# Fitting a helical minibinder to an archaeal DUF2240 protein

A surface that mixes hydrocarbon with polar groups poses a chemical problem: a binder must cover the first without stranding the second. The site considered here, on an archaeal DUF2240 family protein, is of this kind, with largely nonpolar helical faces, a short loop and several glutamates. All structures and binding outcomes below come from computation rather than experiment.

Target sequence: MSDELKNILASIFRMGKGSSLSRVEMRNLLVYNLRWFSPEKADRVVESAISSGLVRTEKDGMIVPAFDISSVKLDIDYTPPRDLDLEKMVRPLFERLIDTIMTTGLDRKETVRSINKKVTELNMIFPCAAVFVGIERGADMSAFYPEIENSILFQEGSRVA

Starting binder, 74 residues: MDEEIKKAIEYLLELAKNKEDLKKVVKAVIKIVEIAQEKGQPEEVYKALMKILRSRADDPGGRFLRLVLLQMFN

Modelled complex:
Amino acid sequence: MSDELKNILASIFRMGKGSSLSRVEMRNLLVYNLRWFSPEKADRVVESAISSGLVRTEKDGMIVPAFDISSVKLDIDYTPPRDLDLEKMVRPLFERLIDTIMTTGLDRKETVRSINKKVTELNMIFPCAAVFVGIERGADMSAFYPEIENSILFQEGSRVA
Amino acid sequence: MDEEIKKAIEYLLELAKNKEDLKKVVKAVIKIVEIAQEKGQPEEVYKALMKILRSRADDPGGRFLRLVLLQMFN
């Protein structure tokens, strides 16, 4: 799963003229130079790279690898699998929740502390506590509801039968 | 349904009707579920709460409360 994303990122960062790329440059490399993905899928690849922590966004908006690009071994004719499962490449739910709350002005440590406080005080699971913090901060958390509902109903550790 | 539970639900309805602070509404829901579990009426209370919250389906707070209920009963 993450091995394919690392292969994709290594490919585009090796094509770049420097050690960093903008989001637009990453998308254009995937769509126009490599012709691996549609614009919509390329955007999801970039989002997955950020959310998975394989890249970092710097203060100027440029994106840098967070792993050793040179450690990735690629065949000269590497292409991603045709059946690449972009749903598995989506960054973890808890990271997306934290990032959304951070857009309201809290740093990561403050955000996690606020969420954990609600987990403890209200006996909530982390995703629900994060939504609550987001609502109190004025963030729009509504896009997360279907995914959180599904995780509660169908998580492997819950009673299915 | 137990009278204590009925009174708690009526309080919740007033909070939701007046669009009170979401934290108060969440605490009220949690308390109702805790009492229902202690008194052995969790299924009946869950259905009653879901019916009430269905009327608020387009309200961001109402959608969140359904998540809270889903979590507490699963």

The binder meets the target through its helices 2 and 4. Each round mutates the baseline, meaning the best design so far, and mutations are discarded unless the variant replaces it.

## The contact faces of helices 2 and 4

Round 1 puts leucine in place of Ile30, and predicted binding appears diminished. Both isomers lie against the target's Leu122 from helix 2, so the contacts alone do not explain the loss.

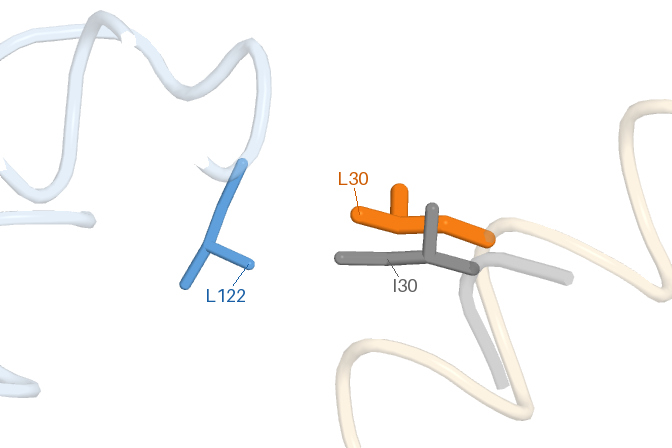
Leucine in place of Ile30 near Leu122, with the old side chain gray, the new one orange and target residues blue. Only one of the repeated predictions is pictured each time, with dashes for its possible hydrogen bonds; some don't hold up in repeat predictions, and the text doesn't count them.

In round 2, the variant with alanine in place of Leu67 is predicted to bind less favorably than the baseline. From helix 4, leucine reaches the target's Tyr145, Ile148 and Glu149, whereas alanine reaches only Glu149. Contacts along helix 2 also rearrange, suggesting that the lost bulk lets the binder shift.

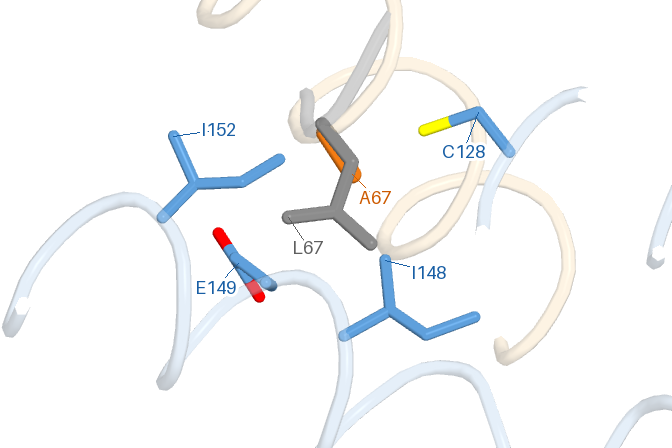
Alanine in place of Leu67 near target Cys128, Ile148, Glu149 and Ile152, with the old binder laid onto the new pose.

With leucine in place of Val26, the round 3 variant is expected to lose affinity. Valine rests on the target's Phe132, and the variant cannot be placed reliably. The space between helix 2 and that ring may be too tight for a longer side chain.

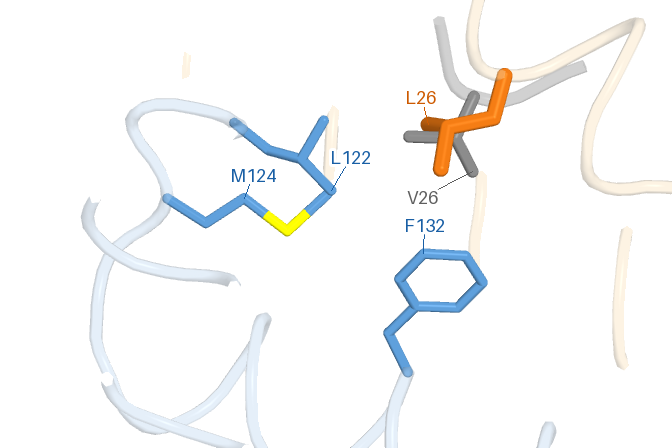
Leucine in place of Val26, with target Leu122, Met124 and Phe132.

Round 4 tries valine in place of Gln71, and computed binding appears greatly diminished. From helix 4, glutamine hydrogen-bonds to the target's loop backbone at Asn123 and Ile125 while lying against Met124 and Ile125. Valine's side chain cannot form such bonds, a likely reason why no dependable pose emerges.

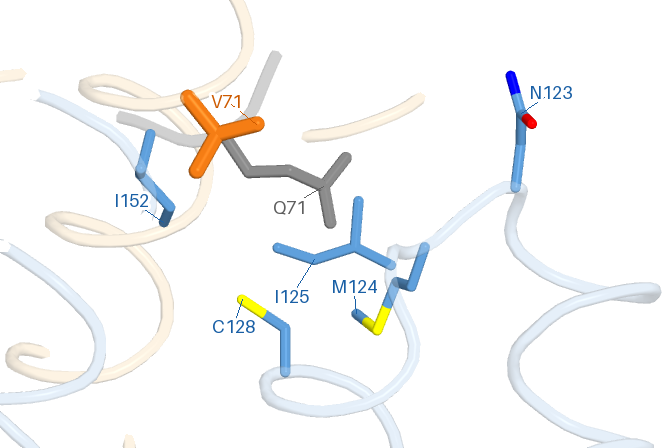
Valine in place of Gln71 near target Asn123, Met124 and Ile125, with the variant laid onto the earlier pose.

In round 5, valine in place of Leu22 gives less favorable modelled binding. Leucine on helix 2 covers the target's Phe132 and Ile135. The shorter valine may fall short of them, although the variant's placement is too uncertain to tell.

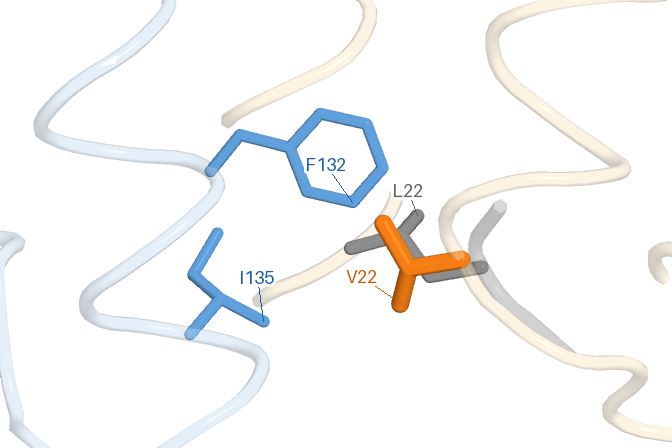
Valine in place of Leu22, with target Phe132 and Ile135.

Round 6 combines tyrosine in place of Leu67 with leucine in place of Gln71, and the variant is predicted to lose much affinity. Its position on the target is unresolved. The ring could crowd the target's Ile148 and Glu149, and leucine forfeits the hydrogen bonds to the loop, but this round cannot separate the two effects.

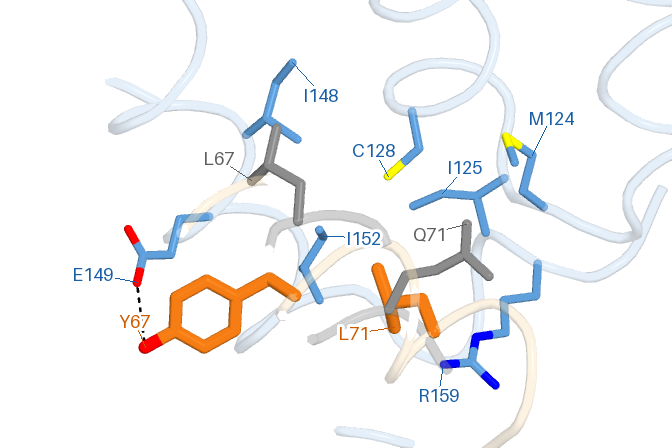
Tyrosine in place of Leu67 and leucine in place of Gln71, with target residues including Met124, Ile125, Ile148 and Glu149.

Round 7 pairs phenylalanine in place of Leu22 with valine in place of Ile30, and predicted binding appears weaker. One mutation adds bulk beside the target's Phe132 and Ile135, while the other removes it beside Leu122. The pose is unreliable, and either could be responsible.

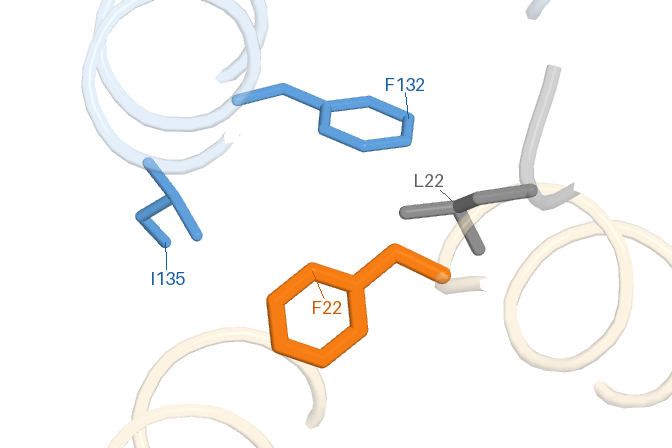
Phenylalanine in place of Leu22, with target Phe132 and Ile135.

In round 8, the variant with histidine in place of Leu67 is expected to bind less favorably than the baseline, and it finds no convincing orientation. A flat, polar ring probably substitutes poorly for leucine against the target's Tyr145 and Ile148. Together with the alanine result, this suggests a need for aliphatic bulk.

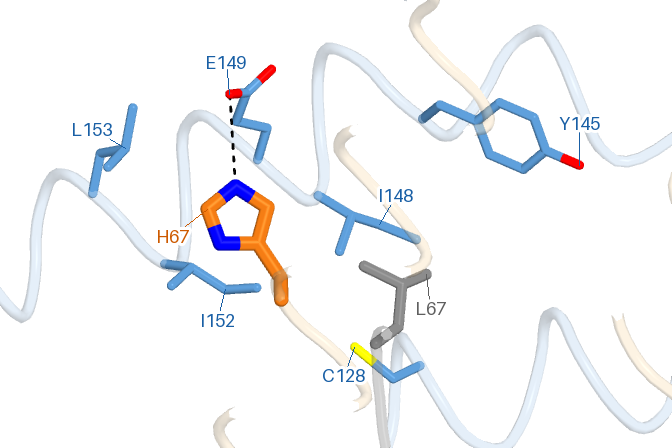
Histidine in place of Leu67, with target residues including Cys128, Tyr145, Ile148 and Glu149.

## The start of helix 4 and the target's loop

With asparagine in place of Gly62, the round 9 variant is expected to gain affinity, and it becomes the baseline. Neither residue touches the target consistently, but the binder's Leu67 now reaches the target's Cys128. Replacing a flexible glycine may steady the start of helix 4, an indirect effect that the contacts cannot confirm.

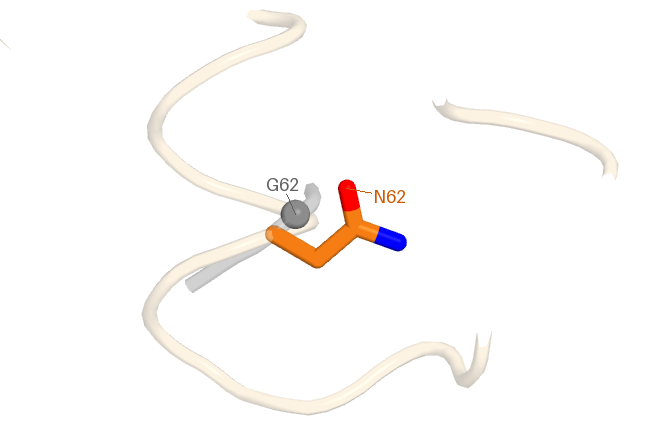
Asparagine in place of Gly62, with no target residue near enough to draw.

Round 10 tests leucine in place of Gln71 by itself, and modelled binding appears sharply diminished. In this baseline, glutamine nestles among the target's Met124, Ile125, Cys128 and Ile152 and hydrogen-bonds to the Ile125 backbone. Such nonpolar neighbors might seem to invite leucine, yet the variant has no trustworthy pose. As with valine, the missing amide is the likely cause.

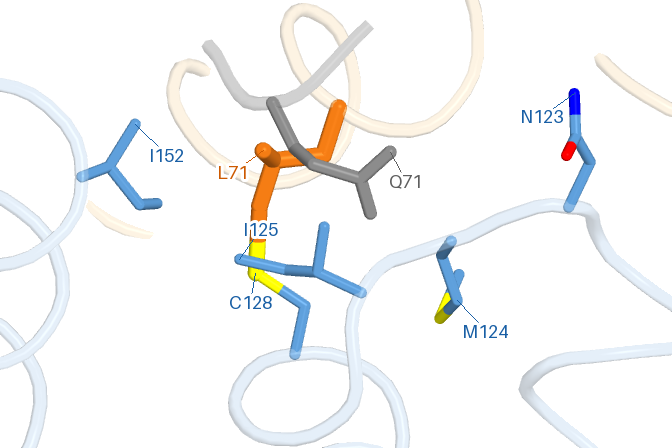
Leucine in place of Gln71, with target Asn123, Met124, Ile125, Cys128 and Ile152.

In round 11, the variant with asparagine in place of Ile30 is predicted to bind more favorably and becomes the baseline, retaining Asn62. Isoleucine merely leans on the target's Leu122, whereas asparagine hydrogen-bonds to its backbone. The binder's Lys23 and Val26 now touch Leu122, and Val26 also reaches Met124, while Lys23 leaves Phe132 and moves away from the target's like-charged Lys118. The position appears to reward a polar partner for the backbone, which leucine in round 1 could not supply.

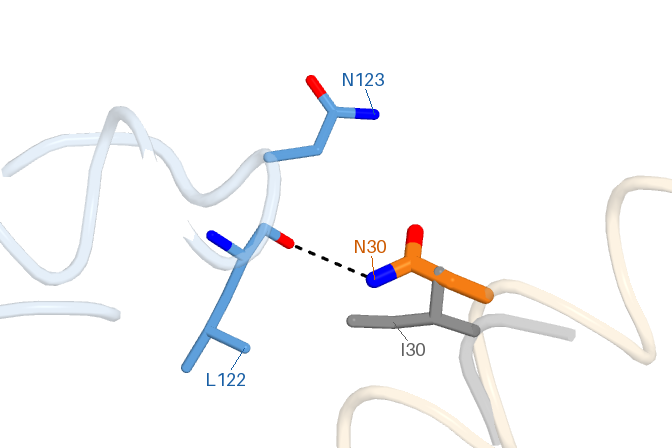
Asparagine in place of Ile30, with target Leu122 and Asn123.

## Helix 3 and the margins of the interface

With isoleucine in place of Glu43, the round 12 variant is predicted to lose affinity. The glutamate, on helix 3, has no lasting target contact. Isoleucine just grazes the target's terminal Ala161, and the binder's Asn74 picks up Val160. These marginal additions do not account for the decline.

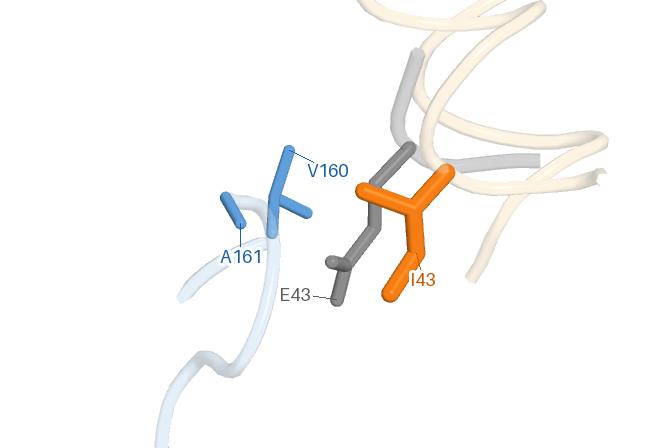
Isoleucine in place of Glu43, with target Val160 and Ala161.

Round 13 puts glutamate in place of Arg54, and computed binding appears essentially unaffected, so the baseline stands. Neither residue engages the target from helix 3, which may be why the charge reversal is tolerated. The binder's Gln71 loses contact with the target's Ile152 at no evident cost.

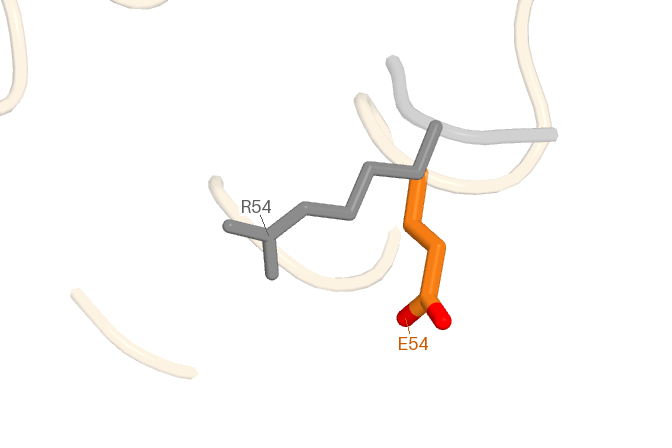
Glutamate in place of Arg54, with no target residue near enough to draw.

Round 14 combines glutamate in place of Lys23 with arginine in place of Lys27, and the variant is predicted to bind more favorably. Both mutations join Asn62 and Asn30 in the baseline. These helix 2 positions keep touching the target's Leu122, but a salt bridge from Lys23 to the target's Glu121 gives way to two neighboring negative charges. That exchange would ordinarily be unfavorable, so the contacts leave the gain unexplained, and neither mutation can be credited alone.

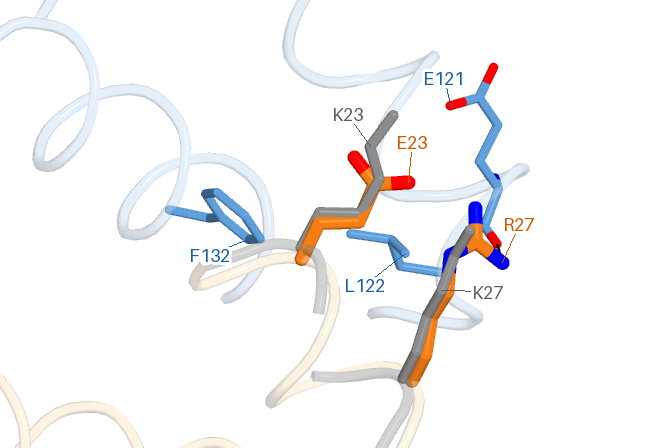
Glutamate in place of Lys23 and arginine in place of Lys27, with target Glu121, Leu122 and Phe132.

With leucine in place of Phe73, the round 15 variant is expected to lose affinity. Neither side chain holds a target contact, yet the binder's Leu67 trades the target's Cys128 for Glu149, and Gln71 loses Ile152. The phenylalanine may help to position helix 4 from within the binder.

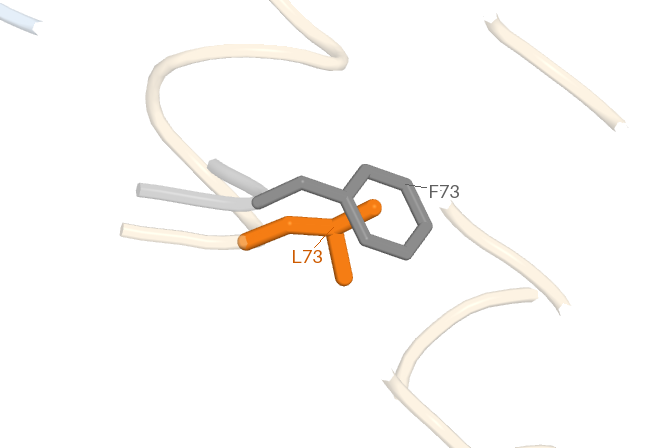
Leucine in place of Phe73, with no target residue near enough to draw.

Round 16 puts leucine in place of both Val29 and Met72, and predicted binding appears diminished. Position 29 stays clear of the target, while position 72 goes from brushing Leu122, Asn123 and Met124 to brushing only Asn123. The binder's Pro60 gains a backbone hydrogen bond to the target's Tyr145, and Glu23 meets Phe132 but nears the like-charged Glu136. Meanwhile, Val26 loses the target's Met124, Leu67 loses Cys128, and Arg63 loses its salt bridge to Glu149. The binder seems to settle differently, through either mutation or both.

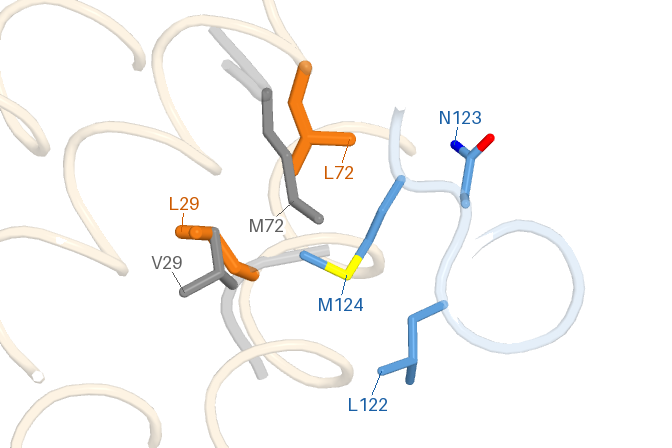
Leucine in place of Val29 and Met72, with target Leu122, Asn123 and Met124.

## What the site asks of a binder

The best design is that of round 14, carrying Glu23, Arg27, Asn30 and Asn62. It is predicted to bind far better than the starting design, and its interface is modelled with confidence.

Final binder: MDEEIKKAIEYLLELAKNKEDLEKVVRAVNKIVEIAQEKGQPEEVYKALMKILRSRADDPGNRFLRLVLLQMFN

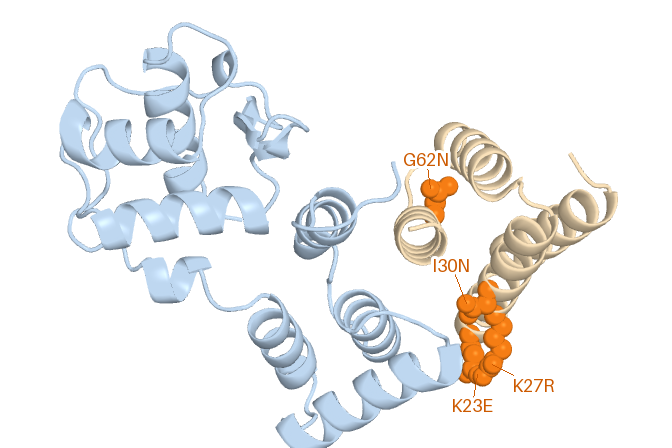
The final complex, with the target pale blue, the binder pale orange and side chains that differ from the start as orange spheres.

The predictions favor a closely fitted nonpolar center. The binder's Leu22, Val26 and Phe64 share the target's Phe132, while Leu67 covers Cys128, Val131, Tyr145 and Ile148. Leu70 extends this surface to Ile152 and Leu153, and Arg63 pairs with Glu149, although neither is mutated here, nor is Phe64.

At the target's loop, the predictions favor amides: Gln71 bonds to the backbone of Asn123 and Ile125, and Asn30 bonds to Asn123 and the Leu122 backbone. They also favor asparagine over glycine at binder position 62, and Glu23 with Arg27 as a pair beside the target's Leu122.

The models argue most strongly against replacing Gln71 with an aliphatic residue. They also disfavor shortening Leu22 or Leu67, enlarging Val26, placing histidine at position 67, and exchanging Phe73 for leucine, even though that position makes no steady contact with the target.